# Mutational analysis of a minibinder against an Enterobacter cloacae tetratricopeptide repeat protein

The starting design was a 75-residue, four-helix minibinder set against a largely helical site on a tetratricopeptide repeat protein from Enterobacter cloacae. All structures and effects described here were computed, not measured by experiment.

Target sequence: MRLLFFLFIISATSCVSQPTNIDLATETNADDLYTIANMYSSGFGAPKDIGTAFKLYEKAARLGNVDAQLAVGDFYYDGTEVQRSYSKARYWYEKSARGGNAISQSNLGYMYLNGEGVSVDNKPARFWFELAVKQGDPAAECFFGV

Starting binder sequence: QEDLSDGQFFHRRRYRQDEEVFEEFERLFEELENSTDPEERAEVIEEIAELIEEYPSYFKRNDHLVKAFLAAAAQ

Here is the predicted structure of the unmutated complex.
């Protein structure tokens, strides 16, 4: 049983040895940029470099990758590699939330509820939290009542 | 010992799970890279495969880890 599972994994992905010589300045695949950013953020597959990771996340986010948009929002929310800015965090969370990212929907709802980078406004807060709850986001369910 | 505000705690929840999954993957991957015994290697490969199955969303978002695992397991 376990050996057959092992053989499935090996046979499914044996062709993944492409080197990391992609020209990052000209790369336009948002998902590839997001993957490479993760490598620099973790230090796995590339030297750990959070500054480079942020630049790649930002490019992937501008190209529409919703997970990268969440990540850029988090960089601005925490002030990691950039000066903290709740208004910029909210901007990127909104883009990600409109793209269907449940975590970003919860984060955005929280920001409206508590006036982070925006005046307190329970109407958009409820709207975004309800979307996240529909997707089963644990934080939204715990915080906003499921 | 982080001193997080309530807002930072709320917004970091995904990162905490992701960090835990990555730390476990990294620990197992290092064990695989250091092992020369075929039976020990098979056991570690099985543990990594189980971790990937347990957190499919995380490993979909971090496909480079799966690719590195499969390359190392093929040795």
């Amino acid at each position: 049983m376990r050996l057959l599972f092992f053989l499935f994994i090996i046979s499914a992905t044996s062709c993944v040895s492409q080197p990391t010589n992609i020209d990052l300045a000209t790369e336009t695949n948002a998902d590839d940029l997001y993957t490479i950013a993760n490598m620099y953020s973790s230090g796995f597959g590339a030297p750990k470099d959070i500054g480079t990771a942020f630049k790649l996340y930002e490019k992937a986010a501008r190209l529409g990758n919703v997970d990268a948009q969440l990540a850029v929002g988090d960089f601005y929310y925490d002030g990691t590699e950039v000066q903290r800015s709740y208004s910029k965090a909210r901007y990127w969370y909104e883009k990600s939330a409109r793209g269907g990212n449940a975590i970003s929907q919860s984060n955005l709802g929280y920001m409206y509820l508590n006036g982070e980078g925006v005046s307190v406004d329970n109407k958009p807060a409820r709207f975004w939290f309800e979307l996240a709850v529909k997707q089963g986001d644990p934080a939204a369910e715990c915080f906003f009542g499921v | 010992q982080e001193d997080l505000s309530d807002g930072q705690f709320f917004h970091r929840r995904r990162y905490r799970q992701d960090e835990e999954v990555f730390e476990e993957f990294e620990r197992l991957f290092e064990e695989l890279e250091n092992s020369t015994d075929p039976e020990e290697r098979a056991e570690v490969i099985e543990e990594i495969a189980e971790l990937i199955e347990e957190y499919p969303s995380y490993f979909k978002r971090n496909d480079h880890l799966v690719k590195a695992f499969l390359a190392a397991a093929a040795q």

Early in binder helix 1, Gly7, Phe10 and His11 met a surface that included target Tyr77, Tyr93, Asn107 and Tyr110, while binder Arg14 formed a salt bridge with target Asp74. Binder Phe22, Phe25 and Phe29, later in that helix, joined His64, Leu65 and Ala68 of helix 4 around Phe44, a target loop residue. Each mutant was built on, and compared with, the best design so far, called the incumbent.

## R61K/A73M

The complex bearing R61K/A73M was predicted to be looser than with the starting design. Binder Arg61, in helix 3, had hydrogen-bonded through its backbone to target Asn38, while Ala73, in helix 4, had no stable contact. Lysine keeps the positive charge, but the mutant could not be placed reliably, and neither mutation could be singled out.

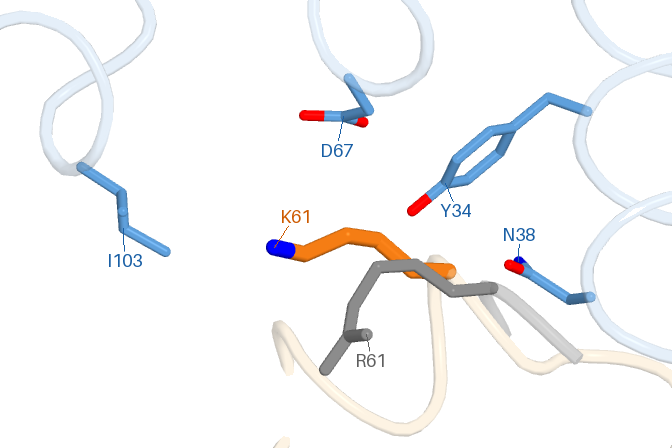
R61K is shown near target Tyr34, Asn38, Asp67 and Ile103, with the old side chain gray, the new one orange and target residues blue. These views use one predicted model apiece and draw its polar contacts as dashes; the text follows the consensus of the predictions, so the two can differ.

## H11Q/L65E

H11Q/L65E probably impaired binding, and its modelled position was uncertain. Binder His11 had rested against target Tyr77, Tyr93 and Asn107 and hydrogen-bonded to the last; Leu65 had touched target Phe44. Glutamine can form hydrogen bonds but lacks a ring, and glutamate brings charge to a hydrophobic contact, so either could have been responsible.

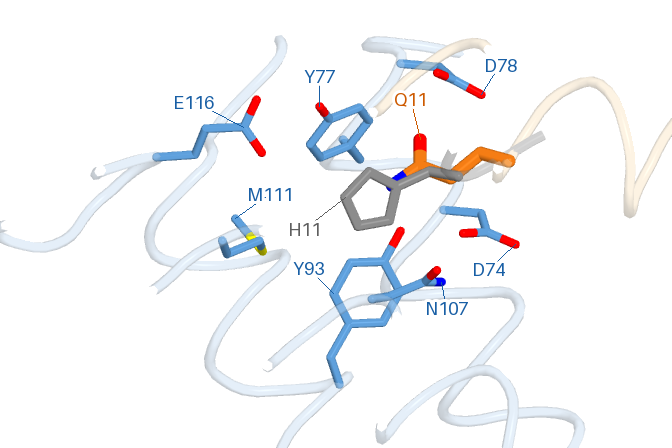
H11Q is overlaid on the earlier design's pose, near target Tyr77, Tyr93 and Asn107.

## F10N/R61M

For F10N/R61M, the computed verdict was a loss. Binder Phe10 had lain against target Ser106, Tyr110, Ala139 and Phe143, a mostly nonpolar patch that a small amide would probably cover poorly. Methionine also removed the charge at binder position 61. No dependable arrangement emerged to distinguish the two effects.

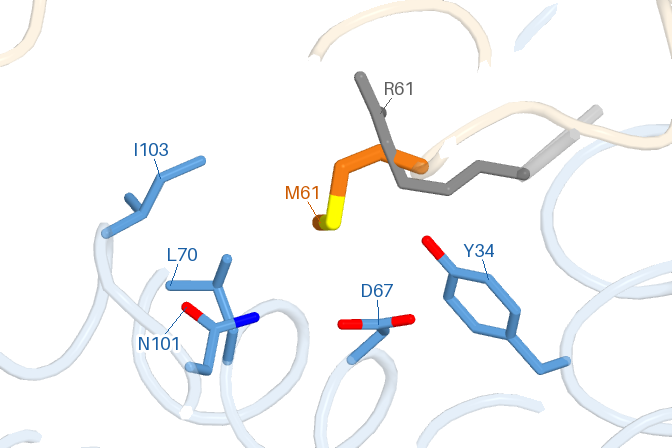
R61M is shown with target Tyr34, Asp67, Leu70 and Ile103.

## F22L/R61P

F22L/R61P was notable for a predicted weakening of binding, with no well-defined complex. Binder Phe22 had contacted target Ser42 and Phe44, and leucine offers less surface for that purpose. Proline restricts the backbone, through which binder Arg61 had bonded to target Asn38. Both were plausible costs.

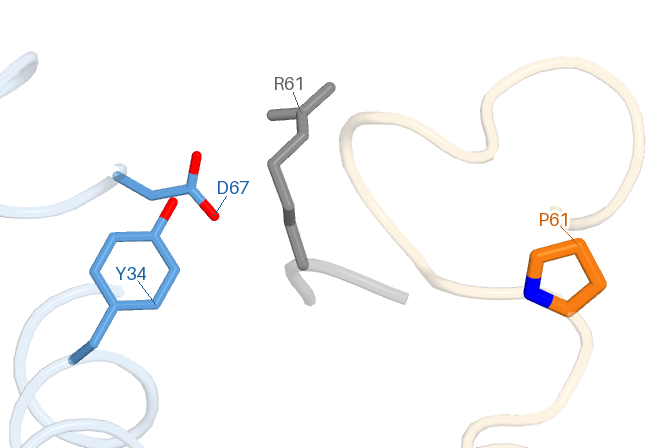
R61P is overlaid on the earlier design's pose, beside target Tyr34 and Asp67.

## A68W

As a result of A68W, predicted affinity was lost. The methyl group of binder Ala68 had sat against target Phe44. The mutant had no reliable placement, suggesting that this position lacked room for an indole, however well aromatic rings can pair elsewhere.

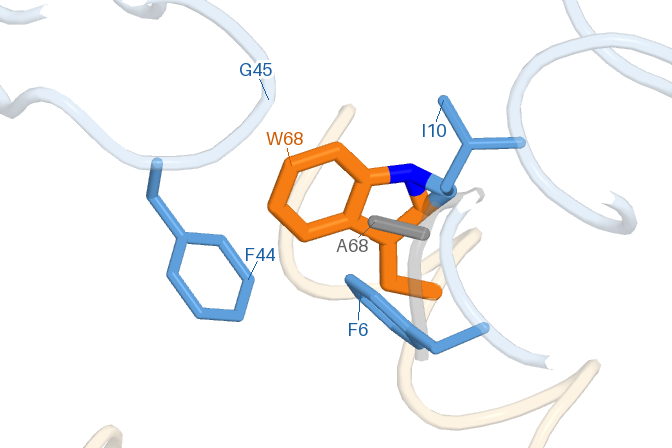
A68W is shown with target Phe6, Ile10, Phe44 and Gly45.

## R13K/F25Y

The R13K/F25Y complex was expected to be looser than the incumbent's. In helix 1, binder Arg13 had touched target Ala139, and Phe25 had touched target Phe44. Both mutations were conservative, trading a guanidinium for an amine and adding a hydroxyl to a ring. The docking nevertheless became uncertain, for reasons the old contacts did not reveal.

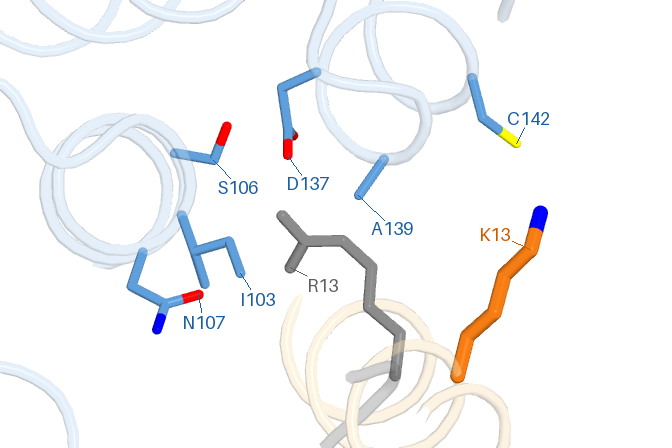
R13K is shown near target Ile103, Asp137 and Ala139.

## R61K

R61K alone probably weakened binding, again leaving the binder's position unresolved. This mutation was therefore sufficient for a loss without A73M. Lysine could in principle make the same backbone bond to target Asn38, so something about the arginine side chain beyond its charge appeared to matter.

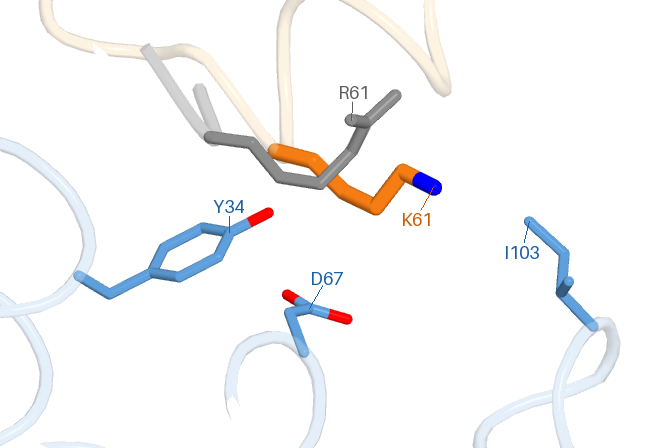
R61K is shown beside target Tyr34, Asp67 and Ile103.

## I45L/A68R

The prediction for I45L/A68R was a loss, without a trustworthy model of the complex. Binder Ile45, in helix 2, had no lasting contact with the target. Arginine at binder position 68 replaced the small group beside target Phe44 with a long, charged one. Crowding would fit the A68W result, although this pair did not isolate it.

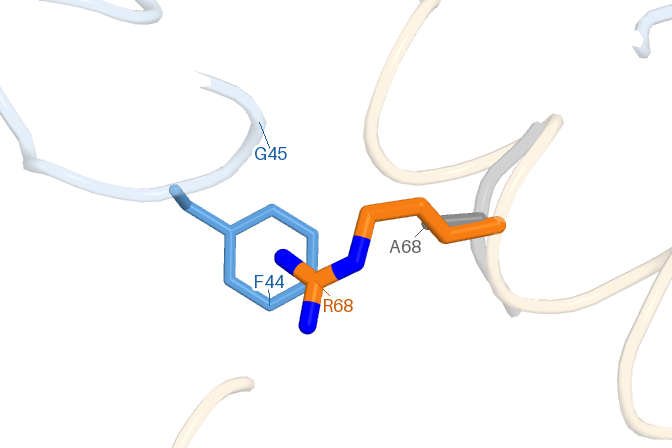
A68R is overlaid on the earlier design's pose, next to target Phe44 and Gly45.

## F10T

F10T merited attention because it was predicted to impair binding by itself. No settled pose was found. Threonine is short and branched, and probably could not span the surface from target Tyr110 to Phe143 that the binder's phenyl ring had covered.

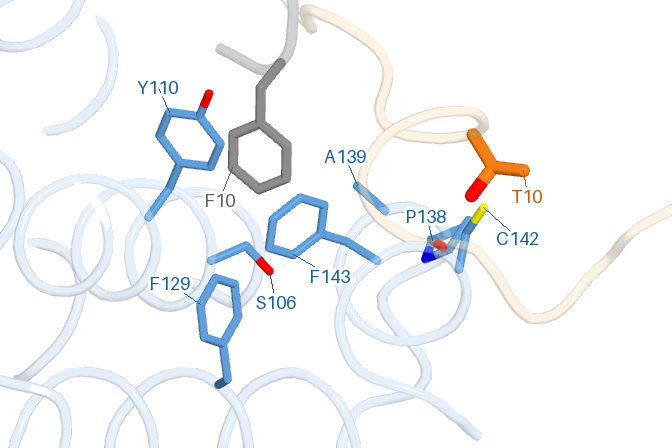
F10T is overlaid on the earlier design's pose, among target Ser106, Tyr110, Ala139 and Phe143.

## R13L/F25N

With R13L/F25N, computed affinity fell and the binding mode became unclear. Leucine removed the binder's charge near target Ala139, and asparagine took an aromatic ring away from target Phe44. Because binder positions 13 and 25 had again changed together, their separate importance remained unknown.

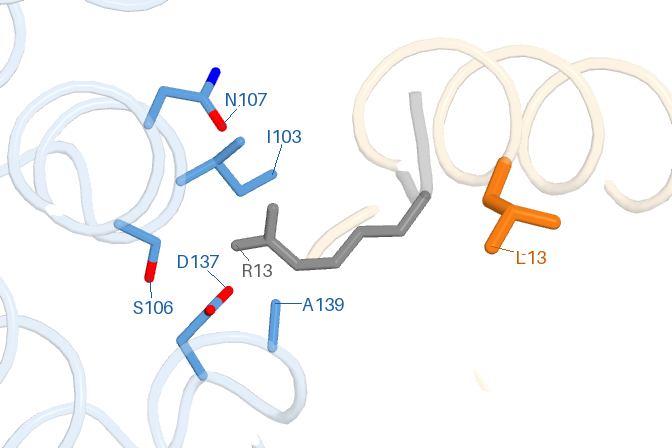
R13L is shown near target Ile103, Asp137 and Ala139.

## F10E

The complex with F10E was likely looser than the incumbent's, and could not be modelled with confidence. Glutamate offered a carboxylate where binder Phe10 had met target Tyr110, Ala139 and Phe143. Together with the asparagine and threonine mutants, this suggested a need for a large hydrophobic side chain.

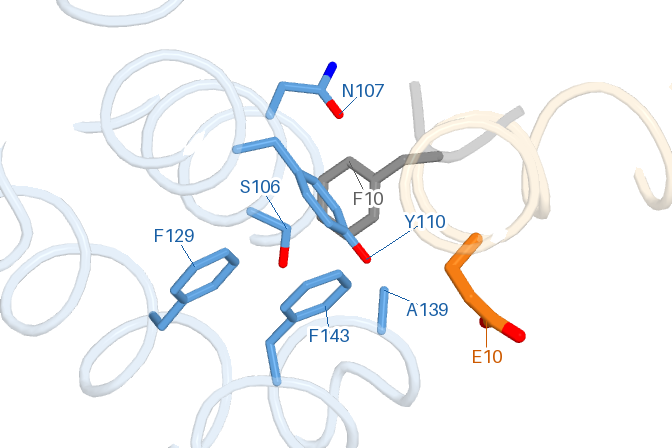
F10E is shown with target Ser106, Tyr110, Ala139 and Phe143.

## R61L/L70Y

R61L/L70Y probably impaired binding. Binder Leu70, in helix 4, had touched target Ile9, and tyrosine made that position bulkier and more polar. Leucine replaced binder Arg61, where even lysine had been unfavorable. With no firm placement, neither effect could be assigned, and the starting design remained the incumbent.

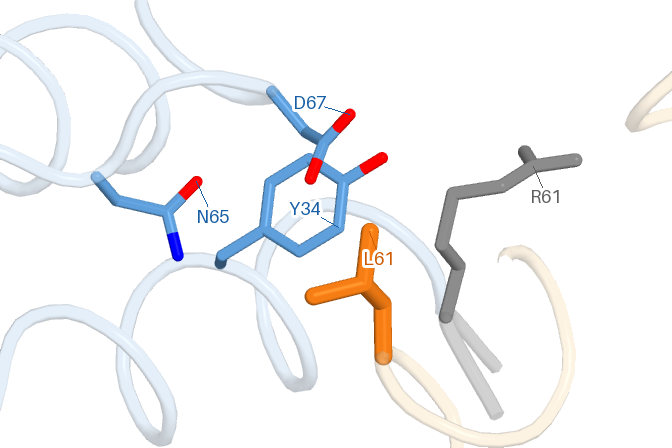
R61L is shown beside target Tyr34, Asn65 and Asp67.

## I45L

For I45L alone, the computed verdict was a gain, and the mutant became the incumbent. Neither residue at this helix 2 position made a stable target contact. The binder shifted, however: its His11 gained a hydrogen bond to target Tyr77, and its Asp63 came against target Thr35. Leucine favors helices more than isoleucine does and may have adjusted the binder's internal packing. The result also pointed to A68R as the liability in the earlier pair.

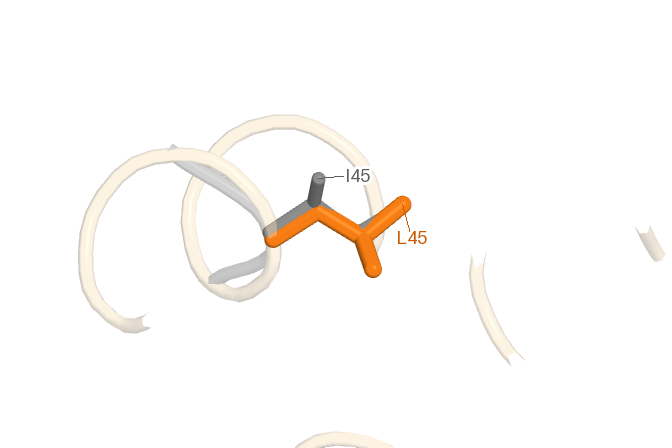
I45L is shown with the old binder overlaid on the new pose and no target residue close enough to be drawn.

## F9L/F29Y

F9L/F29Y stood out for a large predicted improvement in binding, and both mutations were carried forward. In helix 1, binder position 9 had no persistent target contact before or after, while Tyr29 lay against target Phe44 as Phe29 had. The pose moved again, and binder Arg14 exchanged a salt bridge with target Asp137 for one with Asp74, its partner in the starting design. The unchanged contacts at the mutated positions did not explain the gain, and neither mutation could be credited alone.

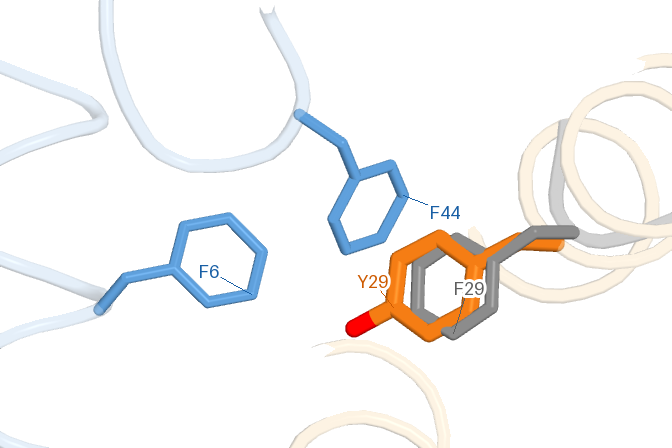
F29Y is shown with target Phe6 and Phe44.

## H11P/E53A

As a result of H11P/E53A, predicted affinity dropped sharply, and no credible pose remained. In the incumbent, binder His11 had nestled against target Tyr77, Tyr93 and Asn107, hydrogen-bonding to the last two. Proline cannot supply those bonds and tends to disrupt a helix. It was the likelier cause, since binder Glu53, in helix 2, had no regular contact with the target.

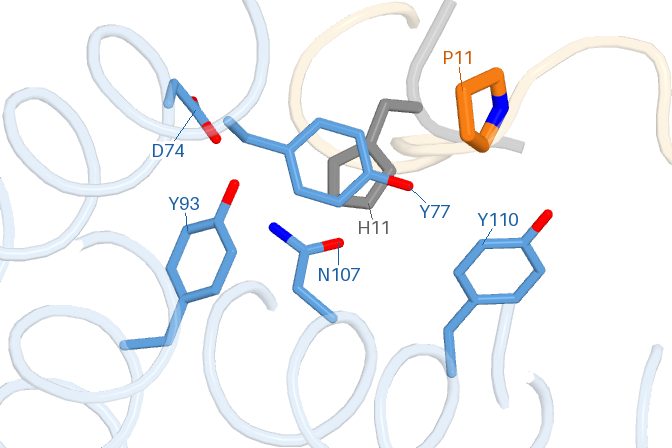
H11P is shown among target Tyr77, Tyr93, Asn107 and Tyr110.

## G7T/A72L

The complex bearing G7T/A72L was predicted to be tighter, and this mutant became the incumbent. Binder Gly7 had offered only a backbone hydrogen bond to target Tyr110. Thr7 rested against target Tyr77 and Tyr110 and hydrogen-bonded to the Tyr110 backbone, Asn114 and Glu116. Its methyl and hydroxyl groups seemed suited to this mixed aromatic and polar surface.

Nearby, binder Ser5 gained contact with target Asn114 and binder Phe10 with target Ile103 and Asn107, while binder His11 stopped packing against Asn107. Binder position 72, in helix 4, had no stable target contact with either residue. The contacts thus pointed toward Thr7, although it was never tested alone.

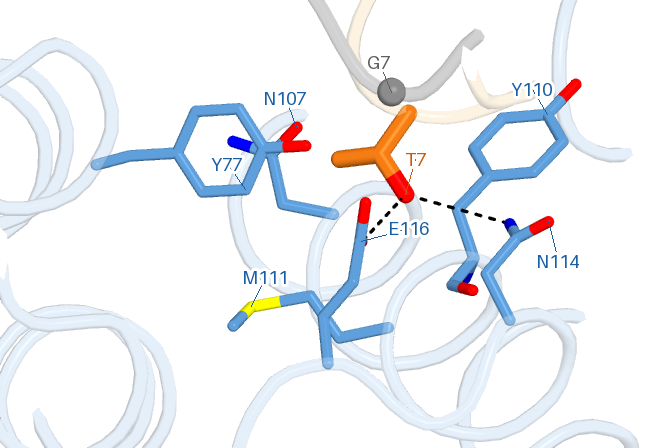
G7T is shown with target Tyr77, Tyr110, Asn114 and Glu116.

## E54Q/H64Y

E54Q/H64Y probably weakened binding. Binder position 54, in helix 2, made no sustained target contact in either form. Like His64, binder Tyr64 touched target Asn38, Met39 and Phe44 and hydrogen-bonded to Ser42. It also reached target Thr35, but lost the bond to the Asn38 backbone. Binder Asp63 lost its hold on target Thr35, and binder Lys60 its salt bridge with target Asp67. The larger ring may have displaced these neighbors, though a contribution from E54Q was not excluded.

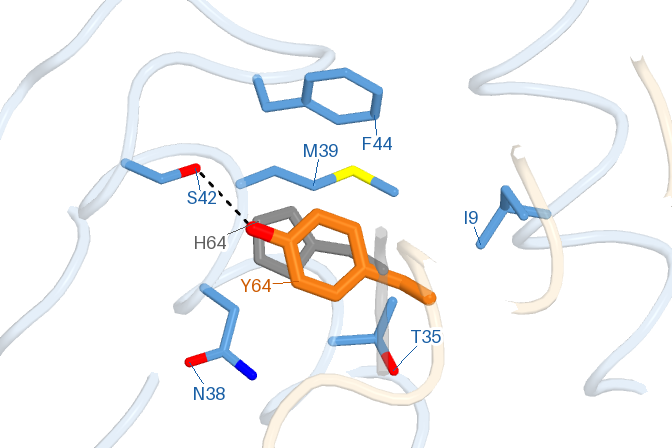
H64Y is shown with target Thr35, Asn38, Met39, Ser42 and Phe44.

## D63E

The computed verdict on D63E was a loss. Binder Asp63, in helix 4, had hydrogen-bonded to target Thr35 and Asn38, whereas Glu63 held no stable contact. Adjacent binder His64 lost its bonds to target Ser42 and the Asn38 backbone, along with its packing against Phe44. A new contact between binder Tyr15 and target Asp74 did not compensate. The extra methylene probably put the carboxylate out of register with a closely fitted polar network.

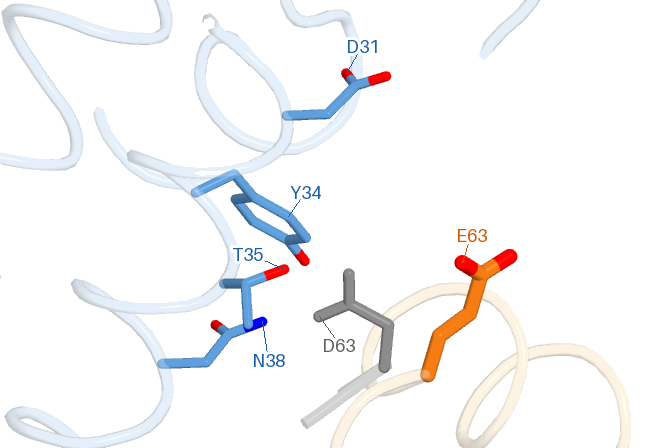
D63E is shown with target Asp31, Tyr34, Thr35 and Asn38.

## H11P/E30D

H11P/E30D was informative because it was predicted to impair binding severely, leaving the complex undefined. Binder His11 had contacted target Tyr77 and hydrogen-bonded to Tyr93 and Asn107, while Glu30, later in helix 1, had no steady partner on the target. A second large loss with a different accompanying mutation strengthened the inference that proline at position 11 was responsible.

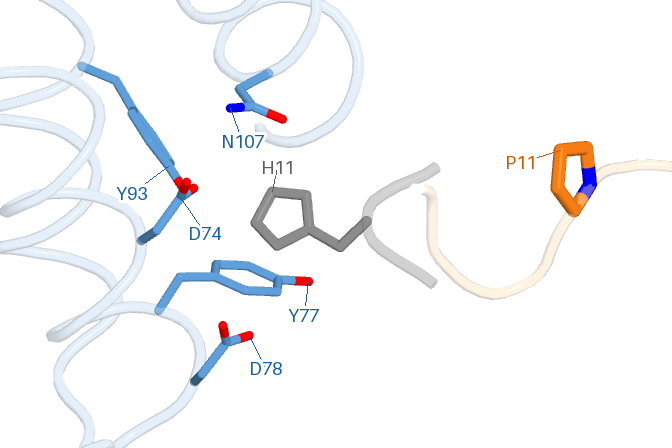
H11P is overlaid on the earlier design's pose, near target Tyr77, Tyr93 and Asn107.

## Final design and target preferences

The best design carried G7T/F9L/F29Y/I45L/A72L. It was predicted to bind far better than the starting design, and its interface was modelled with confidence.

Final binder sequence: QEDLSDTQLFHRRRYRQDEEVFEEFERLYEELENSTDPEERAEVLEEIAELIEEYPSYFKRNDHLVKAFLALAAQ

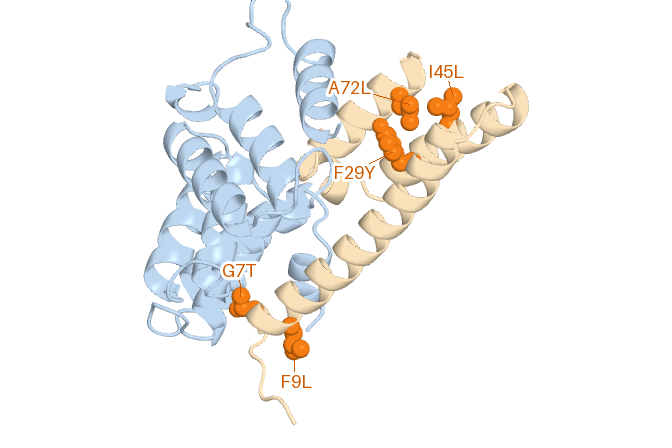
The whole final complex is shown with the target pale blue, the binder pale orange and the side chains that differ from the start as orange spheres.

The predictions favored a binder that engaged three areas. The first, from target Asp74 and Tyr77 to Tyr110 and Glu116, suited a small hydrogen-bonding side chain at binder position 7 (threonine), a large hydrophobic one at 10 (phenylalanine) and a hydrogen-bonding ring at 11 (histidine). Binder Arg14, never mutated, supplied the salt bridge to target Asp74.

The second was target Phe44, enclosed by aromatic binder residues 22, 25 and 29, with Leu65 and a small Ala68. The third was the polar surface around target Thr35, Asn38 and Ser42, where the predictions favored binder Arg61, the short carboxylate of Asp63 and the compact ring of His64. Away from the interface, leucine was preferred to isoleucine at binder position 45.

The predictions disfavored polar or charged replacements for binder Phe10, proline at position 11 and bulk at 68. Even the conservative R61K and D63E were unfavorable, suggesting that this target required the right side-chain shape and reach as well as the right charge.